# An antibody Fv against a type VI secretion system domain-containing protein

The surface this antibody covers is almost entirely helical, with a stretch rich in alanine and leucine, several acidic side chains and a pair of arginines. It belongs to a type VI secretion system domain-containing protein from Gammaproteobacteria, and the sequence shown may be a single domain of that protein.

Target sequence: QRQADLAAEAAACCAEQGLGAALSLLDERIRRLKEPRERFCAELVLADLLAEEGMKALAAQHYQHLWQESERLGLMQWEPGMVSRLERLGASRRK

Starting Fv: VH: QVQLVQSGAEVKKPGSSVKVSCKASGGSIGQLATSWVRQAPGQGLEWMGSINLGLGEINYAQKFQGRVTITADESTSTAYMELSSLRSEDTAVYYCARAYLKLIDHWGQGTLVTVSS VL: DIQMTQSPSSVSASVGDRVTITCRASQGVESSLNWYQQKPGKAPKLLIYAASKLQSGVPSRFSGSGSGTDFTLTISSLQPEDFATYYCQQNYDLYTFGQGTKVEIK

This is the structural model for those sequences.
């Protein structure tokens, strides 16, 4: 499933059923995804949701994990803009 | 269930600035992600910029870069858009809208700004 | 910026007609394409998100399709309340609206 599709679905779910339902939706989708890049994209949606809900420290932990995962998956060469974004967002919470 | 309430109509002279406010209620206060979209009379919708405090991101459409400033106040759940160096072609209805996970899904009532000499 | 071009600029139709509106992006936007309805004096209302997903409370006669650069909004059987202006909008890279399509009574 594409990242943009999942983000829009999570936003709609949050508006209709609340944050808990949206988190459950994303968790269920992440567990079922077998392809590592698809899981990476789904986890990014989760991190963005947490950040937009004001859970800055938790979001930063997820972004830092995703940044490290991007190196293991070799995404620097394919998606350098995304990797730079992850590094910035992960660093914003180290205090 | 989110409601966005904008400040009232304004009449401005060319060369001045306008600042429109947008107060959110019924949603998460600390996560106000707001886009600003204007519509000149008889014309289409034109995105101006957005602020997302949760992601630490502020973006402006190229056309408005240097003239528009978008800010937000978490404590009052209010976003602001300021447009400077006003011209007659800036006469429009200015909308704020919630941009949650990049999806614009709720809109304010609009604020008419008239720029005339 | 990604330009969005709608066709047609306007359409004159009768209640019960099938109406099709197209939207073309200047570069690929995947499924990051939304559709809005706007009636005079009112704020726009979200109809379709992620190219094809129906927003809550929107009648099923509205549907969206497409991916990449070419998208379509379809109203299967036009109702009196559907006379409005419709906008496509990409949210792949910042935001850009199409110029709008006005649906009028024939």

Residues are numbered sequentially along each chain, not by an antibody scheme. Every structure and every effect on binding here is computed by a predictive model, and none is measured. Each variant is made from the best design so far, called the reference, and replaces it only if it compares favorably.

## CDR-H2 and the light-chain loops

What does L to N at heavy-chain position 55 do? In CDR-H2, the leucine rests against target E52, and its backbone hydrogen-bonds to target R88. The substitution is computed to be favorable, and this variant becomes the reference. The asparagine hydrogen-bonds to target Y63 and lies against Y63 and L89. Elsewhere, heavy-chain E74 gains a salt bridge to target K56, while the losses include the bridge from heavy-chain E57 to target R88. The new polar contacts may outweigh what is given up.

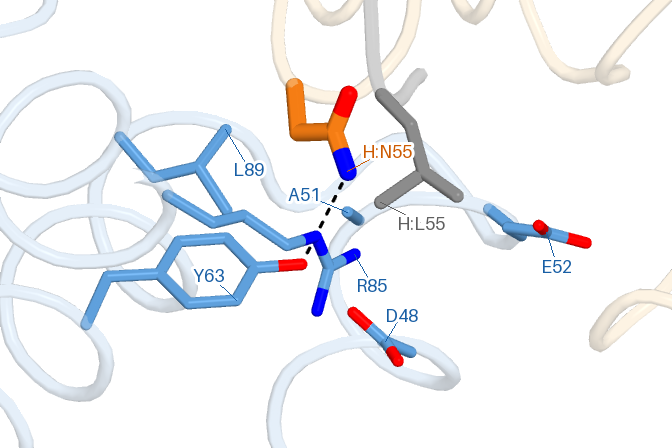
L to N at heavy-chain position 55, with the old side chain in gray, the new one in orange and target residues, including E52, Y63 and L89, in blue. The close-ups each come from a single predicted structure, whose polar contacts are dashed; the description keeps to bonds found in a majority of the models.

How does A to M at light-chain position 50 fare? This CDR-L2 alanine only grazes target A4 and D5. The change is computed to be strongly unfavorable, so alanine stays. The variant cannot be placed reliably on the target, which leaves no new contacts to examine. A long methionine may simply not fit where a methyl group lies so near the helix.

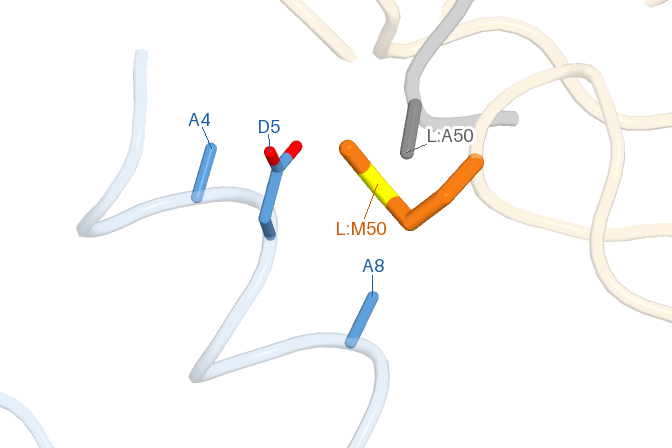
A to M at light-chain position 50, beside target A4, D5 and A8.

What about K to M at light-chain position 53? The lysine, also in CDR-L2, makes glancing contact with target D5 and A8. Methionine here is computed to be strongly unfavorable and is dropped. No dependable binding arrangement emerges. Since the two side chains are similar in length, the likelier cause is the loss of a positive charge next to an acidic part of the target.

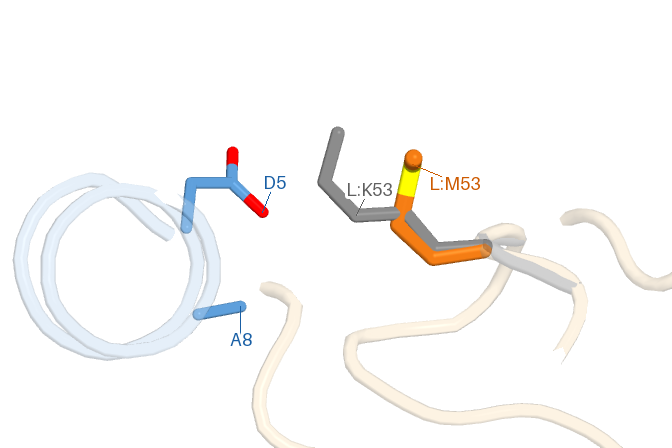
K to M at light-chain position 53, overlaid on the reference pose near target D5 and A8.

What follows from E to S at light-chain position 30? This CDR-L1 glutamate lies against target Q1 and hydrogen-bonds to its backbone. The result is computed to be strongly unfavorable, and the reference stands. The position of the Fv becomes uncertain. Serine is shorter and uncharged, so it may be unable to hold the start of the target chain as glutamate does.

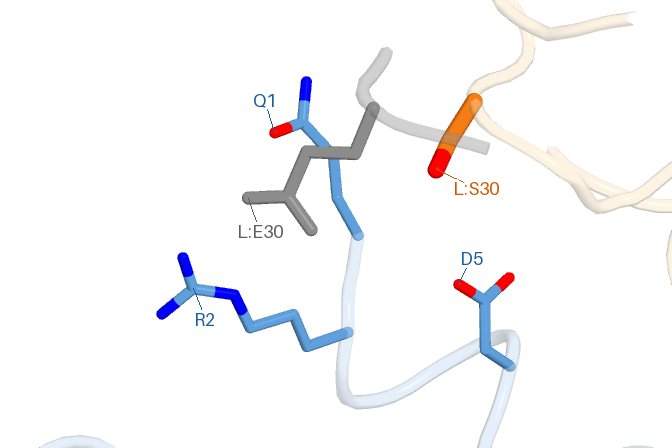
E to S at light-chain position 30, with target Q1, R2 and D5.

## The heavy-chain loops

What happens with D to V at heavy-chain position 105? The aspartate, in CDR-H3, has no lasting contact with the target. Valine is computed to be strongly favorable and is carried forward. It packs against target A15, and a small nonpolar group plausibly suits that alanine better than a carboxylate does, especially on an already acidic surface.

Other contacts shift too and may share in the effect. Heavy-chain Q31 and A33 settle against target E52, and heavy-chain R98 forms a salt bridge with target E53. Meanwhile, heavy-chain N55 loses its hydrogen bond to target Y63 and its packing against Y63 and L89.

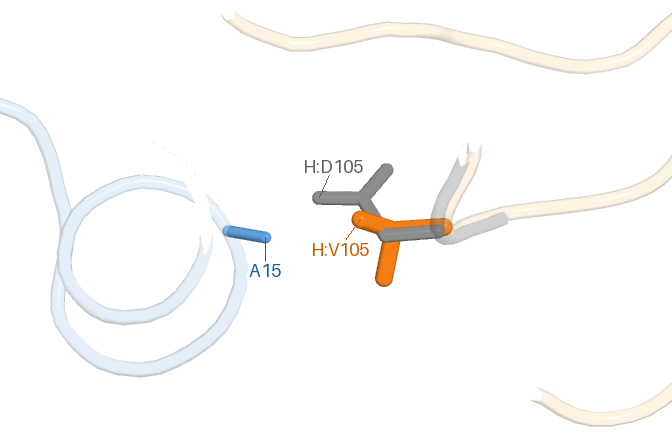
D to V at heavy-chain position 105 beside target A15, with the earlier binder overlaid on the new pose.

Does Q to H at heavy-chain position 31 make a difference? This CDR-H1 glutamine contacts target E52, E53 and G54, and shares a backbone-to-backbone hydrogen bond with E52. The swap is computed to be neutral, so glutamine remains. Histidine keeps the hydrogen bond and now leans on target G54 and K56, apparently trading one set of side-chain contacts for another of similar worth.

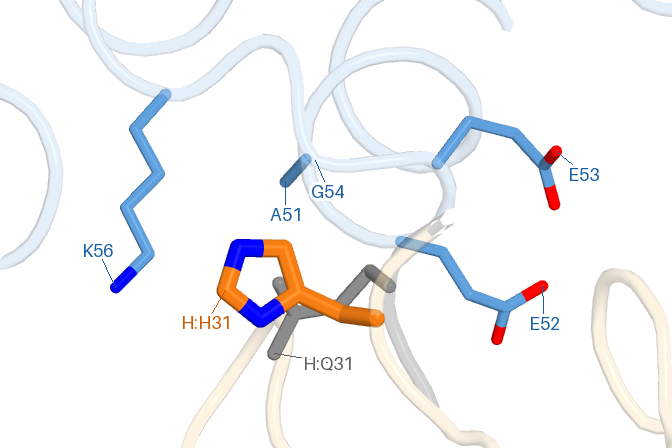
Q to H at heavy-chain position 31, near target E52, E53, G54 and K56.

How does the design respond to N to M at heavy-chain position 55? In the current reference, the asparagine only brushes target R85, R88 and L89. The variant is computed to be about equal and is not kept. Methionine rests on target D48, and its backbone hydrogen-bonds to target R88, but these added contacts bring no clear predicted gain.

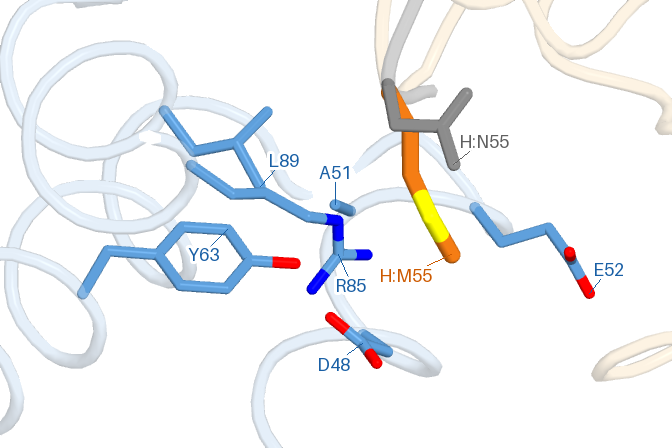
N to M at heavy-chain position 55, among target D48, E52, R85 and L89.

What comes of L to E at heavy-chain position 53? This CDR-H2 leucine just reaches target K56. The effect is computed to be negligible, and leucine is retained. A glutamate could in principle pair with that lysine, but it forms no persistent contact, which suggests that the position lies at the margin of the interface.

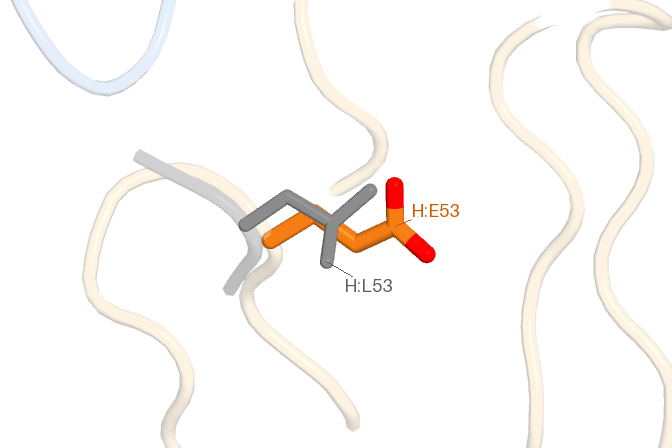
L to E at heavy-chain position 53, with no target residue close enough to be drawn.

What is the effect of L to P at heavy-chain position 103? The leucine, in CDR-H3, covers target A11 and A12. Proline is computed to be strongly unfavorable and is discarded. The prediction yields no trustworthy complex. Proline removes both the leucine's nonpolar reach and a backbone NH, and it restricts the loop's shape, so lost packing, a distorted loop or both could be responsible.

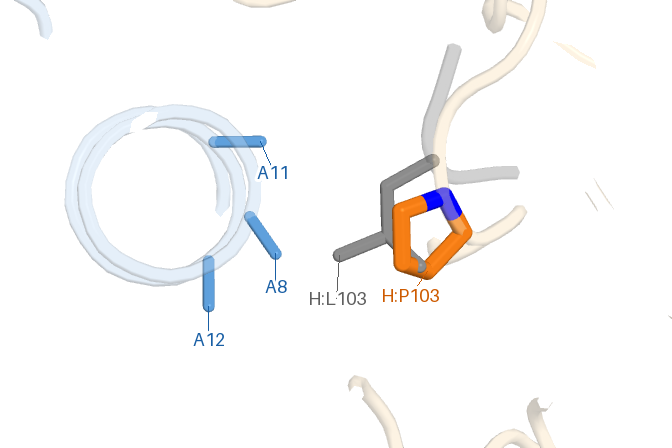
L to P at heavy-chain position 103, overlaid on the reference pose by target A8, A11 and A12.

And R to H at heavy-chain position 98? At the base of CDR-H3, the arginine forms a salt bridge with target E53. This substitution is computed to be neutral, leaving the reference as it is. Histidine scarcely reaches E53, and light-chain Y49 loses its packing against target E9. The salt bridge seems dispensable, perhaps because pairing the charges only just repays the cost of taking them out of water.

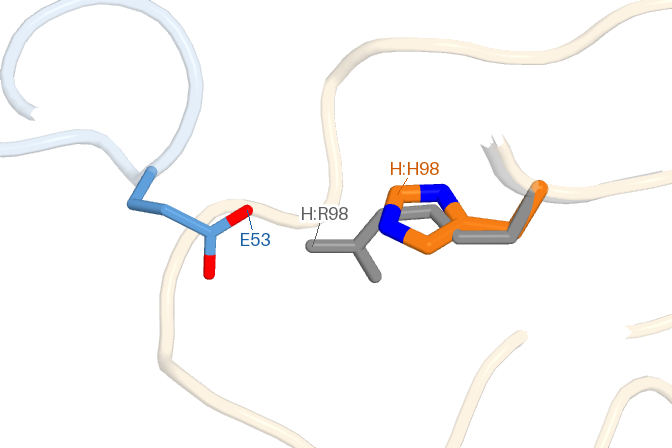
R to H at heavy-chain position 98, with target E53.

What does Q to E at heavy-chain position 31 change? The glutamine lies along target E52, E53 and G54, with its backbone bonded to that of E52. Glutamate is computed to be about as good and is not adopted. It holds no stable contact with the target, so the glutamine's contacts probably contribute little in this reference.

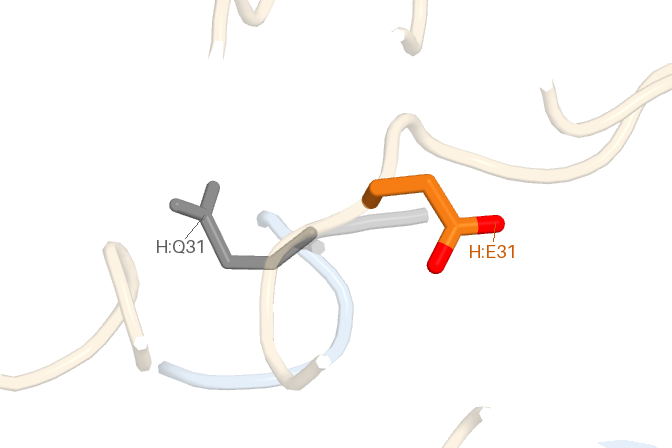
Q to E at heavy-chain position 31, with the earlier binder overlaid on the new pose and no target residue near enough to draw.

How does N to L at heavy-chain position 55 turn out? This restores the starting residue in place of an asparagine that skims target R85, R88 and L89. The return is computed to be favorable and gives the new reference. Leucine packs against target D48 and regains the backbone hydrogen bond to target R88. Light-chain S31 also gains a hydrogen bond to target Q1, while light-chain Y49 slips off target E9.

The preference here appears to depend on context. Asparagine is ahead when it can bond to target Y63, and that bond is gone once heavy-chain V105 is present. Methionine makes the same local contacts as leucine, so those contacts alone do not explain leucine's advantage.

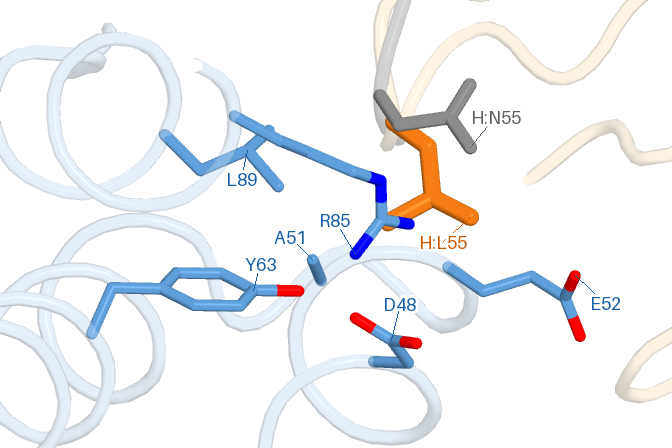
N to L at heavy-chain position 55, among target D48, E52, Y63 and L89.

What results from G to E at heavy-chain position 56? This CDR-H2 glycine has only marginal contact with target R88. The variant is computed to be on a par with the reference, and glycine stays. Glutamate adds a salt bridge and a backbone hydrogen bond to R88, plus a hydrogen bond to target S92, while heavy-chain Y100 loses its packing against target E53. That loss, or the cost of immobilizing a flexible side chain, may cancel the gains.

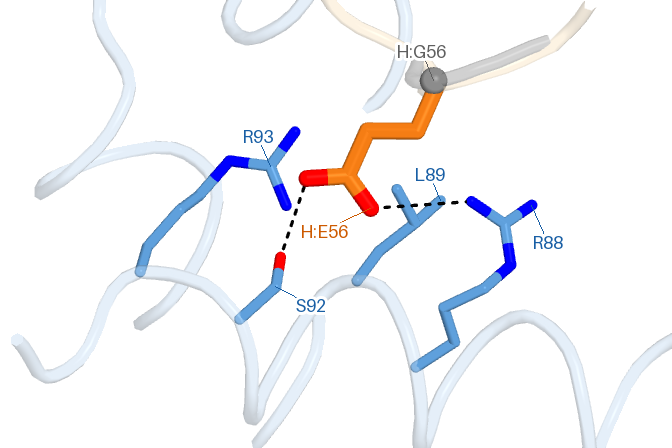
G to E at heavy-chain position 56, near target R88, L89, S92 and R93.

## The light-chain contacts and CDR-H1

Does S to A at light-chain position 56 matter? The serine, in CDR-L2, touches target E16 and hydrogen-bonds to it. Removing its hydroxyl is computed to be neutral, and the reference is unchanged. Alanine still sits against E16 without the bond, for which water may be an adequate substitute.

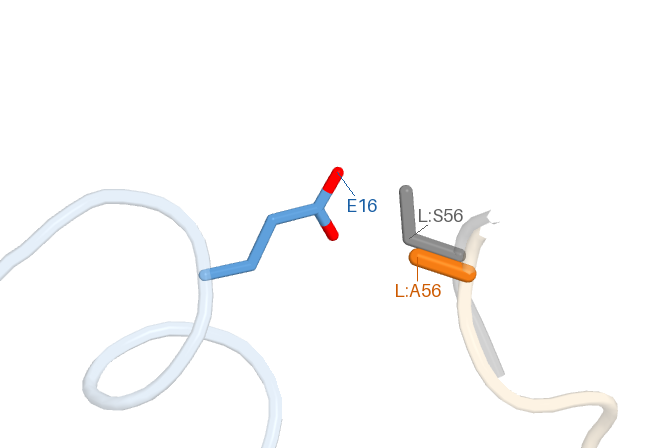
S to A at light-chain position 56, with target E16.

How does K to R at light-chain position 53 compare? In this reference, the lysine lies against target E9 and forms a salt bridge with it. Arginine is computed to be roughly equivalent, so lysine is kept. The salt bridge survives, although heavy-chain Y100 comes away from target E53. Taken with the methionine variant, this suggests that positive charge matters more here than exact shape.

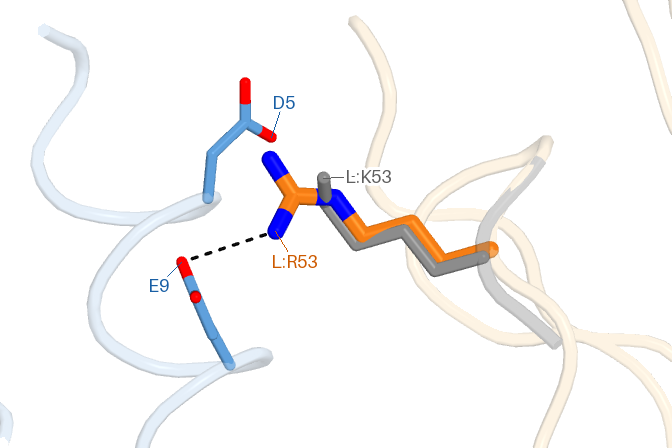
K to R at light-chain position 53, beside target D5 and E9.

What does Q to E at heavy-chain position 31 do now that heavy-chain L55 is back? Here the glutamine rests on target E52 and E53. Once more the substitution is computed to be neutral and is left out. This time glutamate bonds backbone to backbone with target E52, contacts E52 and G54, and forms a salt bridge with target K56. Heavy-chain L55 gains packing, while heavy-chain A33 and Y100 lose some. The same outcome from such different contacts points to a tolerant position.

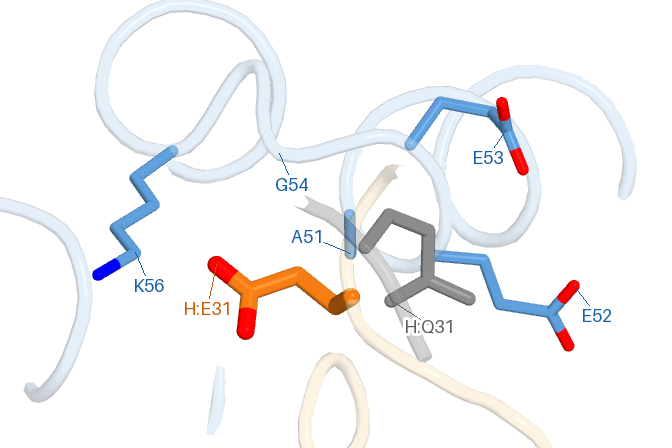
Q to E at heavy-chain position 31, near target E52, E53, G54 and K56.

What about E to D at light-chain position 30? The glutamate sits against target Q1. Shortening it is computed to be of little consequence, and glutamate remains. Aspartate still reaches Q1, while heavy-chain Y100 loses its packing against target E53. Because aspartate is tolerated and serine, in an earlier reference, is not, the carboxylate may count for more than the full length of the side chain.

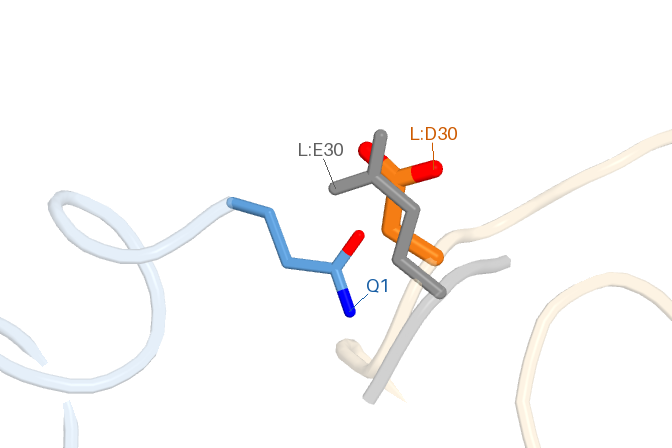
E to D at light-chain position 30, with target Q1.

What happens with L to G at heavy-chain position 32? This CDR-H1 leucine makes no sustained contact with the target. Glycine is computed to be favorable, and the variant becomes the reference. Its backbone hydrogen-bonds to the backbone of target E52 and also to target E53, probably because a flexible residue without a side chain lets the loop approach differently. Heavy-chain L55 gains packing against target E52 and L89, and light-chain Y49 against target E9. In exchange, heavy-chain S28 loses a hydrogen bond to target E53, and heavy-chain Q31 and A33 no longer rest on target E52.

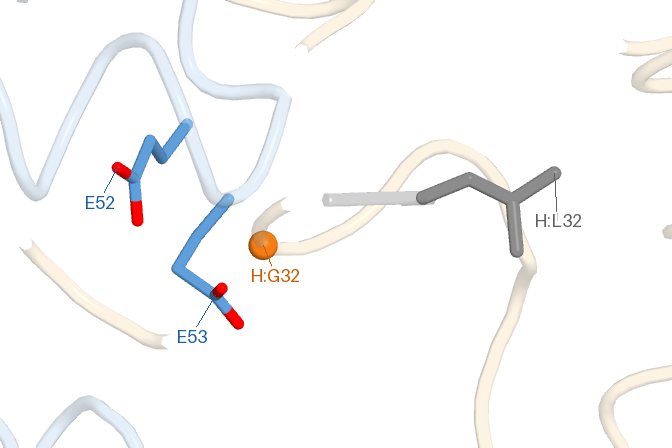
L to G at heavy-chain position 32 by target E52 and E53, with the earlier binder overlaid on the new pose.

## The interface as a whole

The best design overall differs from the start by D to V at heavy-chain position 105 and L to G at heavy-chain position 32, with heavy-chain position 55 back at leucine. It is computed to be strongly favorable relative to the start, and its interface is predicted with confidence.

Final Fv: VH: QVQLVQSGAEVKKPGSSVKVSCKASGGSIGQGATSWVRQAPGQGLEWMGSINLGLGEINYAQKFQGRVTITADESTSTAYMELSSLRSEDTAVYYCARAYLKLIVHWGQGTLVTVSS VL: DIQMTQSPSSVSASVGDRVTITCRASQGVESSLNWYQQKPGKAPKLLIYAASKLQSGVPSRFSGSGSGTDFTLTISSLQPEDFATYYCQQNYDLYTFGQGTKVEIK

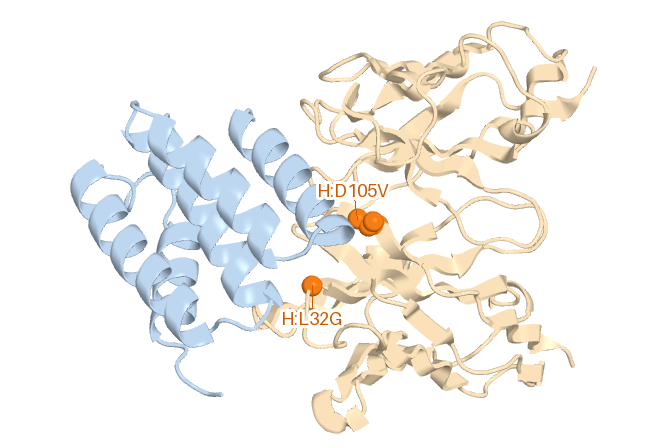
The final complex, with the target in pale blue, the binder in pale orange and the side chains that differ from the start as orange spheres.

What does this target want from a binder? The predictions favor a largely nonpolar CDR-H3 over its alanine-rich surface. Heavy-chain Y100 covers target A11, C14 and A15, heavy-chain L101 meets target A7, D48 and L49, heavy-chain L103 covers target A11 and A12, and heavy-chain V105 meets target A15. The first two are never varied, so their importance is inferred from contacts alone.

Around that core, the modelled interface supplies target E52 with hydrogen bonds from heavy-chain N52 and from the backbones of heavy-chain G32 and L101, while heavy-chain E57 pairs with target R85 and R88. Glycine is preferred to leucine at heavy-chain position 32, and leucine is preferred at heavy-chain position 55 once the valine is in place. Along the target's first helix, where light-chain Y49 packs, the predictions favor an acidic residue at light-chain position 30, a small one at 50 and a positive one at 53.

They argue against aspartate at heavy-chain position 105, proline at heavy-chain position 103, methionine at light-chain position 50 or 53, and serine at light-chain position 30. Heavy-chain positions 31, 53, 56 and 98 and light-chain position 56 tolerate the substitutions tried, and an extra salt bridge at the rim does not by itself improve predicted binding.